A tyrosine flanked by another tyrosine and a tryptophan marks an aromatic loop on our target, ribulose bisphosphate carboxylase small subunit 1 from Hydrogenovibrio marinus. Facing it is a 94-residue minibinder. Every structure and every effect on binding described here is computed, not measured.

Target sequence: MSQELDYPSSLSAPTSRKAETFSYLPKMTTDQIKAQVEYIISKGWNPAIEHSEPENAFSYYWYMWKLPMFGDTDANVVLAEVDACIKANPNNHVRLIGYDNYAQSQGANMLVKRGDM

Starting binder: GGNFDADNLESEEEAEEYLEDIINFAEYVLRNLFRALREGDKDAIRHYIHNLEVIIEELEKLLKSKYLKPKSKKIVRLIIRFLRYVIRQAERAL

Predicted complex (target, then binder):
Amino acid sequence: MSQELDYPSSLSAPTSRKAETFSYLPKMTTDQIKAQVEYIISKGWNPAIEHSEPENAFSYYWYMWKLPMFGDTDANVVLAEVDACIKANPNNHVRLIGYDNYAQSQGANMLVKRGDM
Amino acid sequence: GGNFDADNLESEEEAEEYLEDIINFAEYVLRNLFRALREGDKDAIRHYIHNLEVIIEELEKLLKSKYLKPKSKKIVRLIIRFLRYVIRQAERAL
């Protein structure tokens, strides 16, 4: 079964996606976020973090927080960067991306923090 | 450093610092590219794609450098591959 999800990403054209509200997505606990980070790392994907104002999330590309994390990646380092992104952008949605750099495609994409509407 | 020319490196310390400088510039370019994509500003998109191409050229020179650590070269290859993907995706907006 494919683990690729049809999520919007910073590199996808926003006009090709149906609008959705993030209010329907379950909130993730820290342990659940860590498990997703470990999954991304186990697949050999590069973790990346994106954020966007909630009002722009369905209409525009999201901002990338720095670069994807290449090299030896510790799940706790990824969690620290998620926290840093949240602190720097406290009103924004924040999502975790697993980039499959070999296939040059998005392997995983999930919201980890809902922003303020 | 104000010189983005990998051919002038004289030590491992200089090569690693140069890589850090290129990475910081890439982050700046990507922030502006994504802003340009959100605004639909095609002239800016072309401008920042060109900047990514220059960054890729400098990273390719670093791969040939005798001064860059092998571990850092592995990271550089991943960055180049990612930046090429970004360029292809951004070109779709043109």
């Amino acid at each position: 079964m494919s683990q690729e999800l049809d999520y919007p990403s910073s590199l996808s054209a926003p006009t090709s996606r149906k609008a959705e509200t993030f209010s329907y997505l379950p909130k993730m606990t820290t342990d659940q976020i860590k498990a997703q980070v470990e999954y991304i790392i186990s697949k050999g994907w590069n973790p990346a973090i994106e954020h966007s104002e909630p009002e722009n999330a369905f209409s525009y590309y999201w901002y990338m927080w720095k670069l994807p994390m290449f090299g030896d990646t510790d799940a706790n380092v990824v969690l620290a960067e998620v926290d840093a992104c949240i602190k720097a952008n406290p009103n924004n949605h924040v999502r975790l991306i697993g980039y499959d750099n070999y296939a040059q495609s998005q392997g995983a994409n999930m919201l980890v923090k809902r922003g303020d509407m | 450093g104000g010189n983005f020319d990998a051919d002038n490196l004289e030590s491992e310390e200089e090569a690693e610092e140069y890589l850090e400088d290129i990475i910081n510039f890439a982050e700046y370019v990507l922030r502006n590219l994504f802003r340009a994509l959100r605004e639909g500003d095609k002239d800016a998109i072309r401008h920042y794609i060109h900047n990514l191409e220059v960054i890729i050229e400098e990273l390719e020179k670093l791969l040939k450098s005798k001064y860059l650590k092998p571990k850092s070269k592995k990271i550089v290859r991943l960055i180049i591959r990612f930046l090429r993907y970004v360029i292809r995706q951004a070109e779709r907006a043109l």

That tyrosine is target Y61. From binder helix 1, L37 and R38 rest against it, R38 also forms a salt bridge with target E53, and E27 lies along target K66 and L67. From helix 3, L78, I79 and F82 gather around target F70, while R81, Y85 and R88 meet the target stretch from Y99 to Q104. Each mutant is made from the best design so far and compared with it.

D5G/F34T/R38H greatly improves predicted binding. Binder position 34 leaves target S10 and M64 and, as threonine, settles against W62 and Y63. The histidine gives up the salt bridge but keeps a hydrogen bond to the target Y61 backbone and adds contact with N56. Binder position 5, in a loop, has no lasting contact either way. Smaller side chains may fit the aromatic loop better, though no single replacement can take the credit. All three are carried forward.

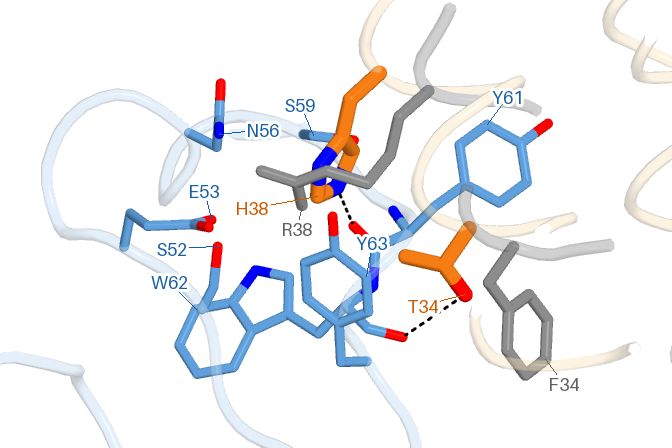
R38H and F34T near target E53, N56, Y61, W62 and Y63, with old side chains gray, new ones orange and target residues blue. Throughout, dashed lines are the polar contacts of just the one model drawn; only those that persist from model to model count as bonds in the text.

Checked in silico, R88L/A93I looks like a wash. Leucine cannot make the arginine's hydrogen bond to target Q104, while isoleucine rests on target Y61, which alanine only grazes. The loss and gain may cancel, and neither replacement is kept.

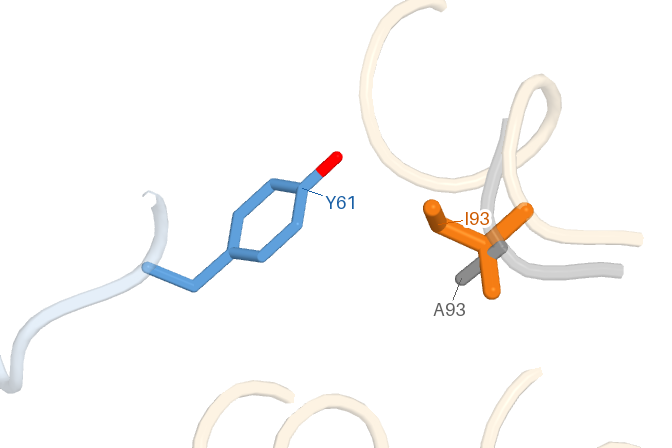
A93I beside target Y61.

With I79G/Q89Y, modelled engagement of the target is reduced. Glycine removes the side chain that covers target L67 and F70, and it also tends to destabilize helices. The new tyrosine lies against target Y60 and Y61 and hydrogen-bonds to Y60, apparently without making up the difference.

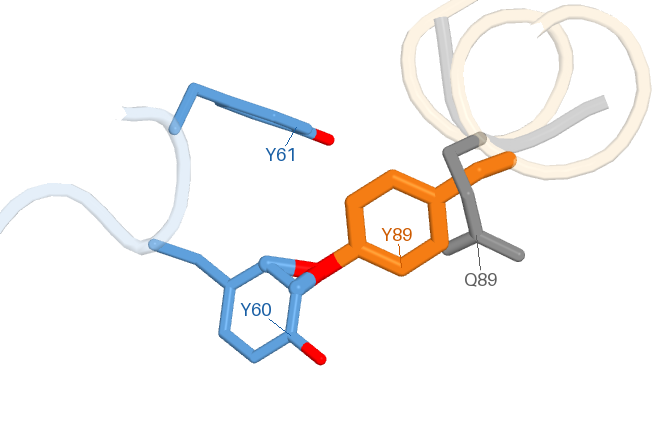
Q89Y beside target Y60 and Y61.

Computationally, the mutant carrying L30Y/T34F/H38M binds far less favorably than the best design so far. It cannot be placed reliably on the target, so there are no new contacts to interpret. Added bulk at binder positions 30 and 34 may crowd helix 1 away from the surface, but that is conjecture.

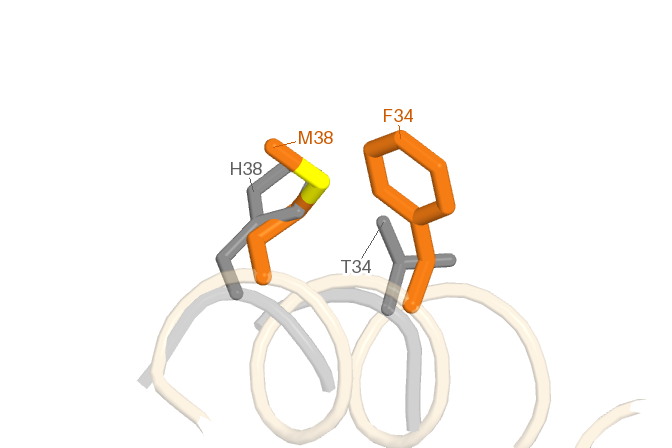
H38M and T34F, with the old binder laid onto the new pose and no target residue near enough to draw.

I75S yields a binder predicted to grip less firmly. The isoleucine only brushes target F70, whereas serine hydrogen-bonds to its backbone. Nearby, however, binder L78 loses its backbone bond to target N101, and binder I79 slips off target L67. A new hydrogen bond may be worth less than the fit it disturbs.

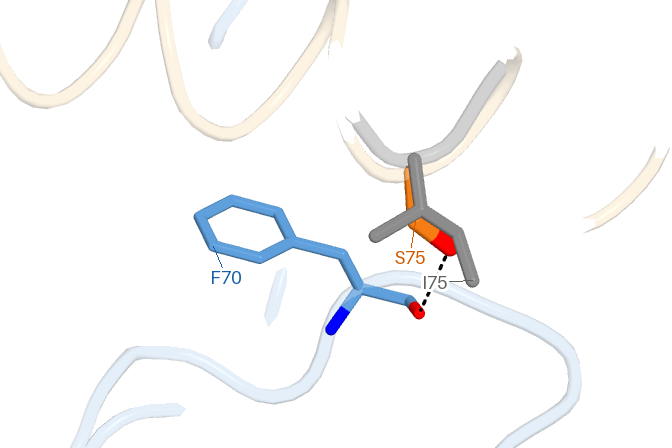
I75S beside target F70.

The computed outcome for L37E/R88T/A93Q is a wash. Glutamate leans on target Y61 as leucine does, and glutamine adds a hydrogen bond to that tyrosine, while threonine drops the bond to target Q104. Again, trading contact at Q104 for contact at Y61 brings no evident gain.

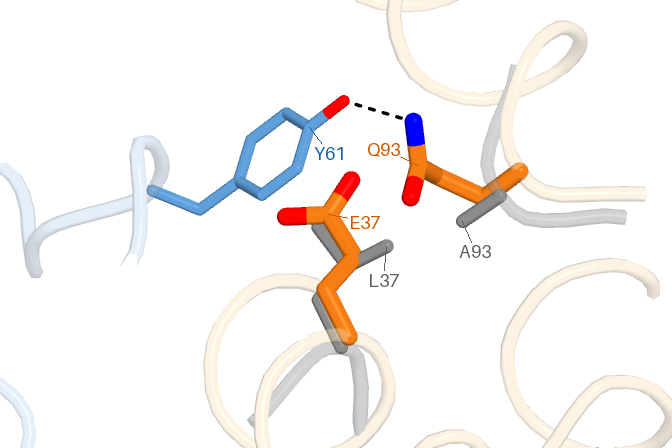
L37E and A93Q around target Y61.

F82I sharply weakens predicted binding. The phenylalanine on helix 3 nestles among target M64, P68, F70 and Y99. Isoleucine keeps most of these neighbors and touches target N101, but loses M64, and binder R81 loses its bonds to the backbone of target N101 and Y102. The broad ring probably both fills this hydrophobic patch and positions the polar contacts beside it.

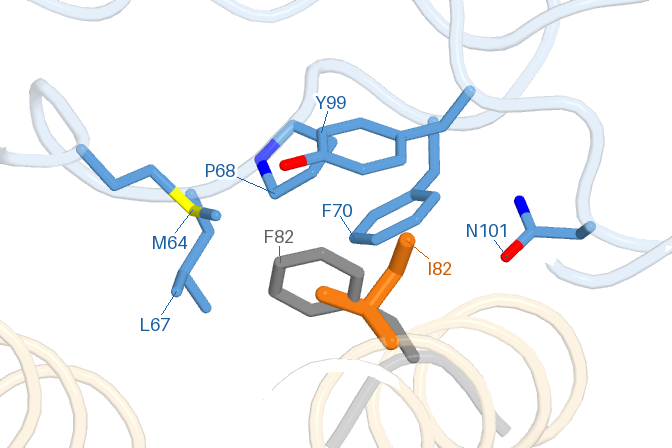
F82I among target M64, L67, P68, F70, Y99 and N101.

In silico, Q89K looks like a slight upgrade. Lysine keeps the glutamine's backbone hydrogen bond to target Y61 and lays its long chain against Y60 and Y61, while binder R92 gains a bond to target Y60. Like-charged target R95 is close by and may limit the benefit. This mutant becomes the best design so far.

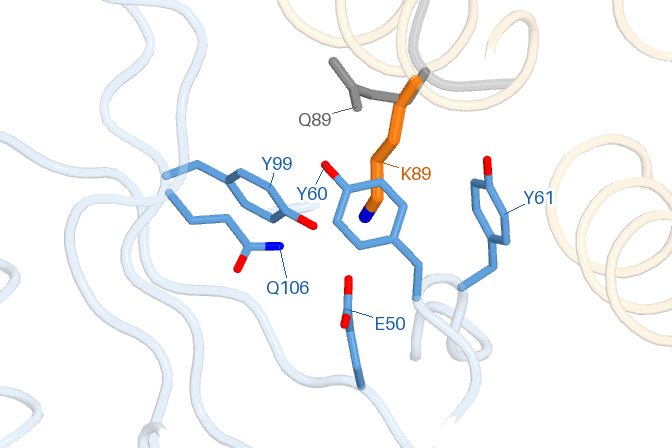
Q89K with target E50, Y60, Y61, Y99 and Q106.

L78K/R92K leaves modelled engagement about where it was. Binder K78 stays against target F70 and adds a hydrogen bond to its backbone, but K92 loses the arginine's bond to target Y60 and most of its contact there. The pair is not adopted.

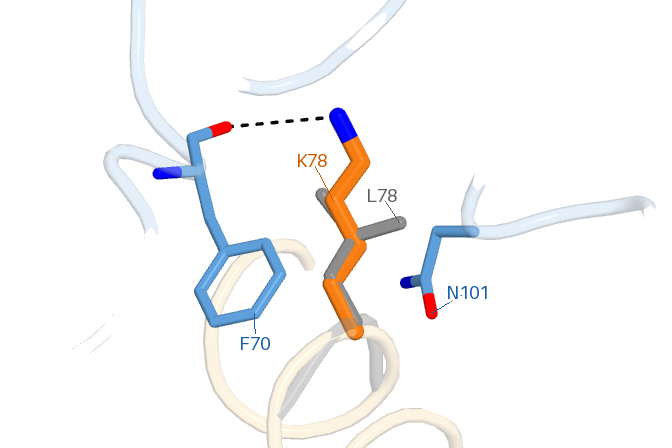
L78K beside target F70 and N101.

The T34Q mutant is computed to bind much less favorably. Glutamine shifts from target W62 toward M64, bonding to its backbone, while binder I23 and H38 lose touch with target L67 and N56, respectively. The longer side chain seems to displace helix 1. A preference for compactness here also fits the poorer showing of both designs with phenylalanine at this position.

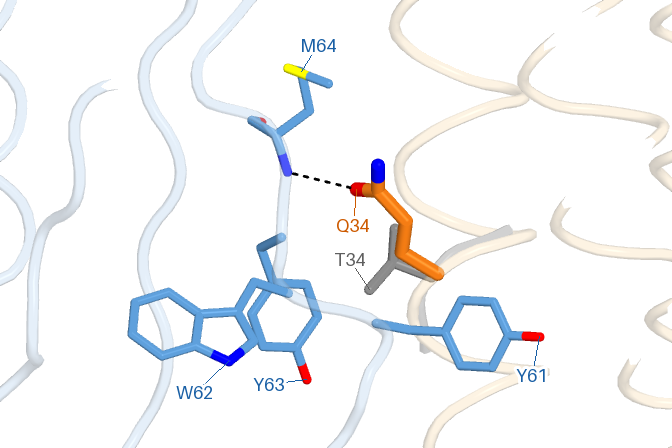
T34Q alongside target Y61, W62, Y63 and M64.

L78K alone gives a binder expected to hold on about as firmly. Lysine again reaches the target F70 backbone, but hydrogen bonds elsewhere lapse, including those from binder R81 to target N101 and from binder R92 to target Y60. The contacts seem merely redistributed, and the best design so far is unchanged.

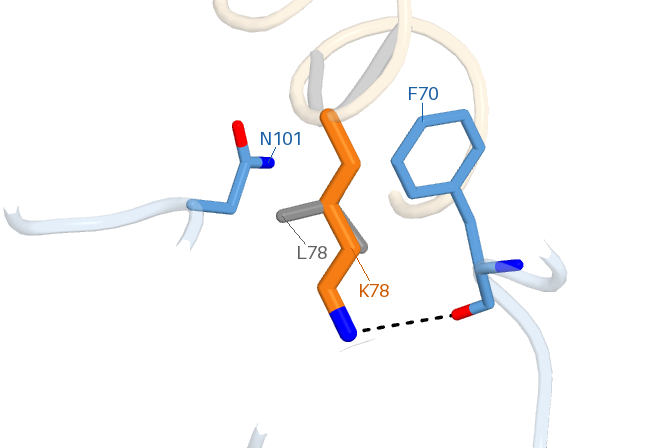
L78K with target F70 and N101.

For A90L, the predicted result is a slight loss. Leucine presses on target Y61, which alanine hardly reaches, but neighboring binder K89 loses both its packing and its backbone bond there. The two side chains may be competing for room at the same ring.

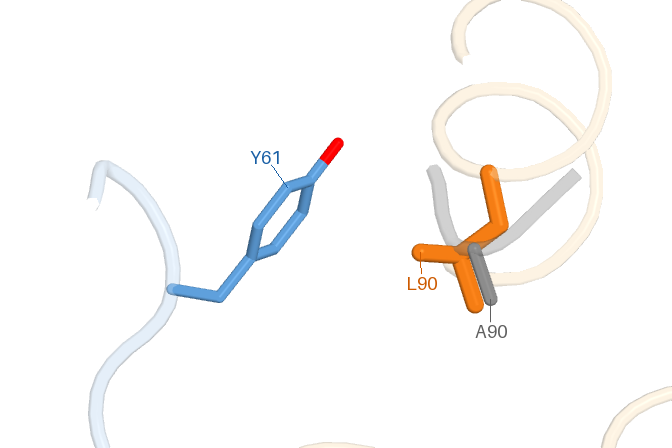
A90L beside target Y61.

L37Y weakens binding in the model. Both side chains sit against target Y61, so the larger ring finds no new partner. Farther along helix 1, binder I23 loses target L67, but other contacts appear, and the contacts do not clearly explain the result.

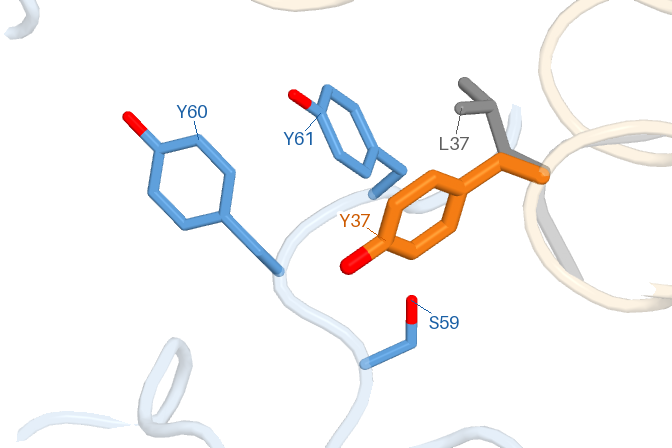
L37Y near target S59, Y60 and Y61.

Evaluated in silico, R35L/L78I/R88S looks like a large downgrade. Binder L35 gains packing against target Y63, but I78 lacks the backbone bond to target N101 and S88 lacks the bond to target Q104. Other mutants give up binder R88 with little net effect, so suspicion falls on the other replacements or on the combination.

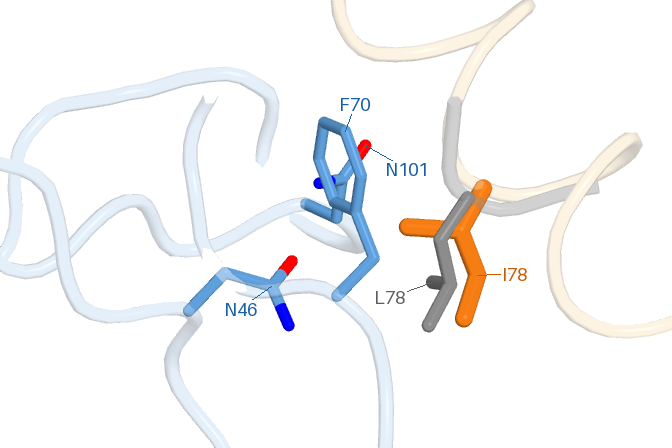
L78I with target N46, F70 and N101.

Under E27R/H38R/K89E, predicted engagement falls steeply. Binder R38 regains the salt bridge to target E53 but no longer lies against N56 or Y61, and binder E89 scarcely reaches target Y60 and Y61. Binder R27 keeps its neighbors, though it now brings a positive charge toward target K66. Lost aromatic packing and less suitable charge plausibly outweigh the salt bridge.

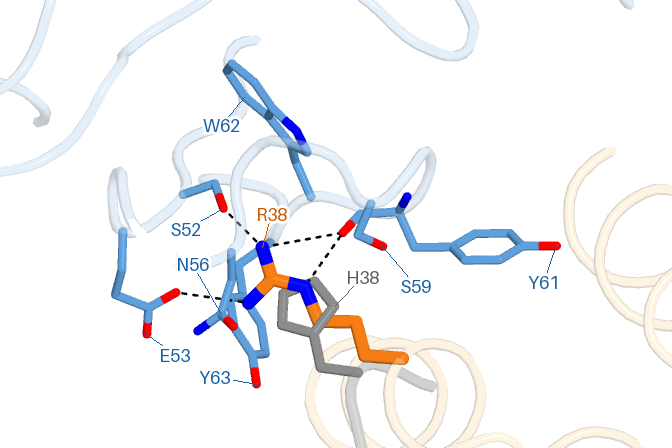
H38R near target S52, E53, N56, Y61 and Y63.

Computationally, the mutant carrying L78K/R84Q binds more favorably than the best design so far. Lysine bonds to the target F70 backbone while staying against both F70 and N101. Glutamine hydrogen-bonds to target Q104, which the arginine only skims, and the backbones of binder R81 and F82 gain bonds to target Y99. Since L78K alone is neutral, the gain likely comes from R84Q, by itself or together with the lysine. Both replacements are carried forward.

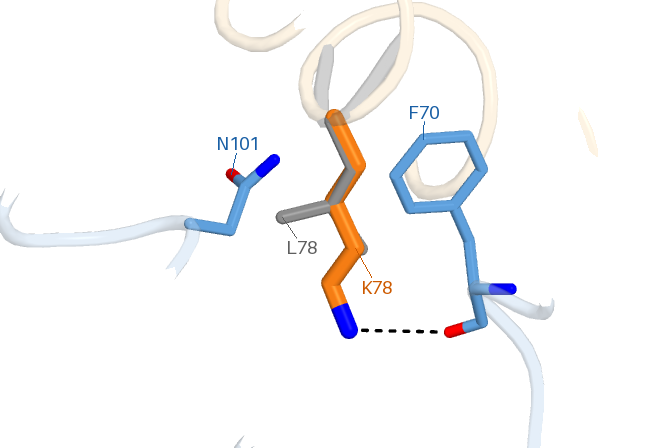
L78K next to target F70 and N101.

E27A/R81N/K89Y yields a binder with a much looser predicted grip. Alanine largely abandons target K66 and L67. Asparagine still bonds to target N101 but lacks the arginine's bonds to the backbone of N101 and Y102. The tyrosine leaves target Y60 and Y61 for the target's N-terminal segment. With so much disturbed at once, the blame cannot be divided.

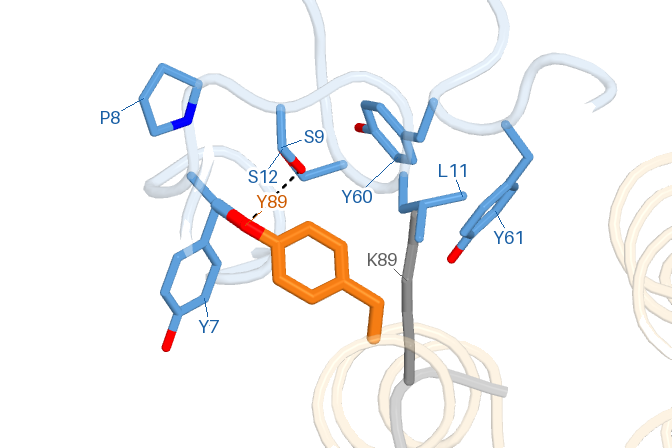
K89Y with target Y7, S9, L11, S12, Y60 and Y61.

The computed outcome for A44S is a draw. This position on binder helix 2 has no persistent target contact as alanine or serine, which probably explains the indifference. The replacement is not kept.

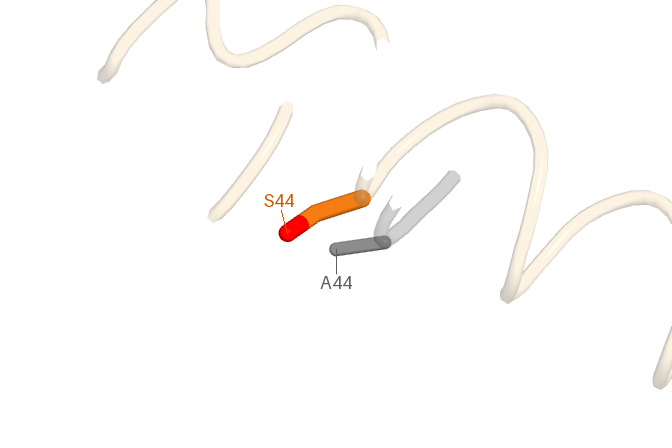
A44S, with no target residue close enough to draw.

The best design overall carries D5G/F34T/R38H/L78K/R84Q/Q89K. Its interface is modelled with confidence, and it is predicted to bind far better than the starting binder.

Final binder: GGNFGADNLESEEEAEEYLEDIINFAEYVLRNLTRALHEGDKDAIRHYIHNLEVIIEELEKLLKSKYLKPKSKKIVRKIIRFLQYVIRKAERAL

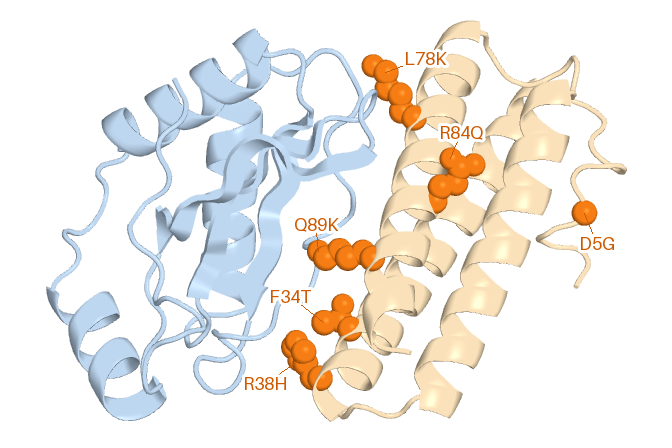
The whole final complex, with the target pale blue, the binder pale orange and side chains that differ from the start as orange spheres.

Against this target, the predictions favor a helix 3 with a hydrophobic center and polar edges. Binder F82 supplies an aromatic ring for the patch formed by target M64, P68, F70 and Y99, supported by nonpolar I75 and I79. Around it, binder R81 and Q84 provide hydrogen bonds along target Y99 to Q104, and binder Y85 adds packing. Binder position 78 accepts leucine or lysine, with its backbone bonded to target N101, while position 88 appears more negotiable.

At the target's aromatic loop, the predictions favor a close fit with modest bulk: a compact threonine at binder position 34, histidine at 38, leucine rather than tyrosine at 37, and a lysine at 89 lying along target Y60 and Y61. They disfavor enlarging binder positions 34, 37 or 90, shrinking the hydrophobic side chains around target F70, and gaining an isolated hydrogen bond or salt bridge at the expense of the packing around it.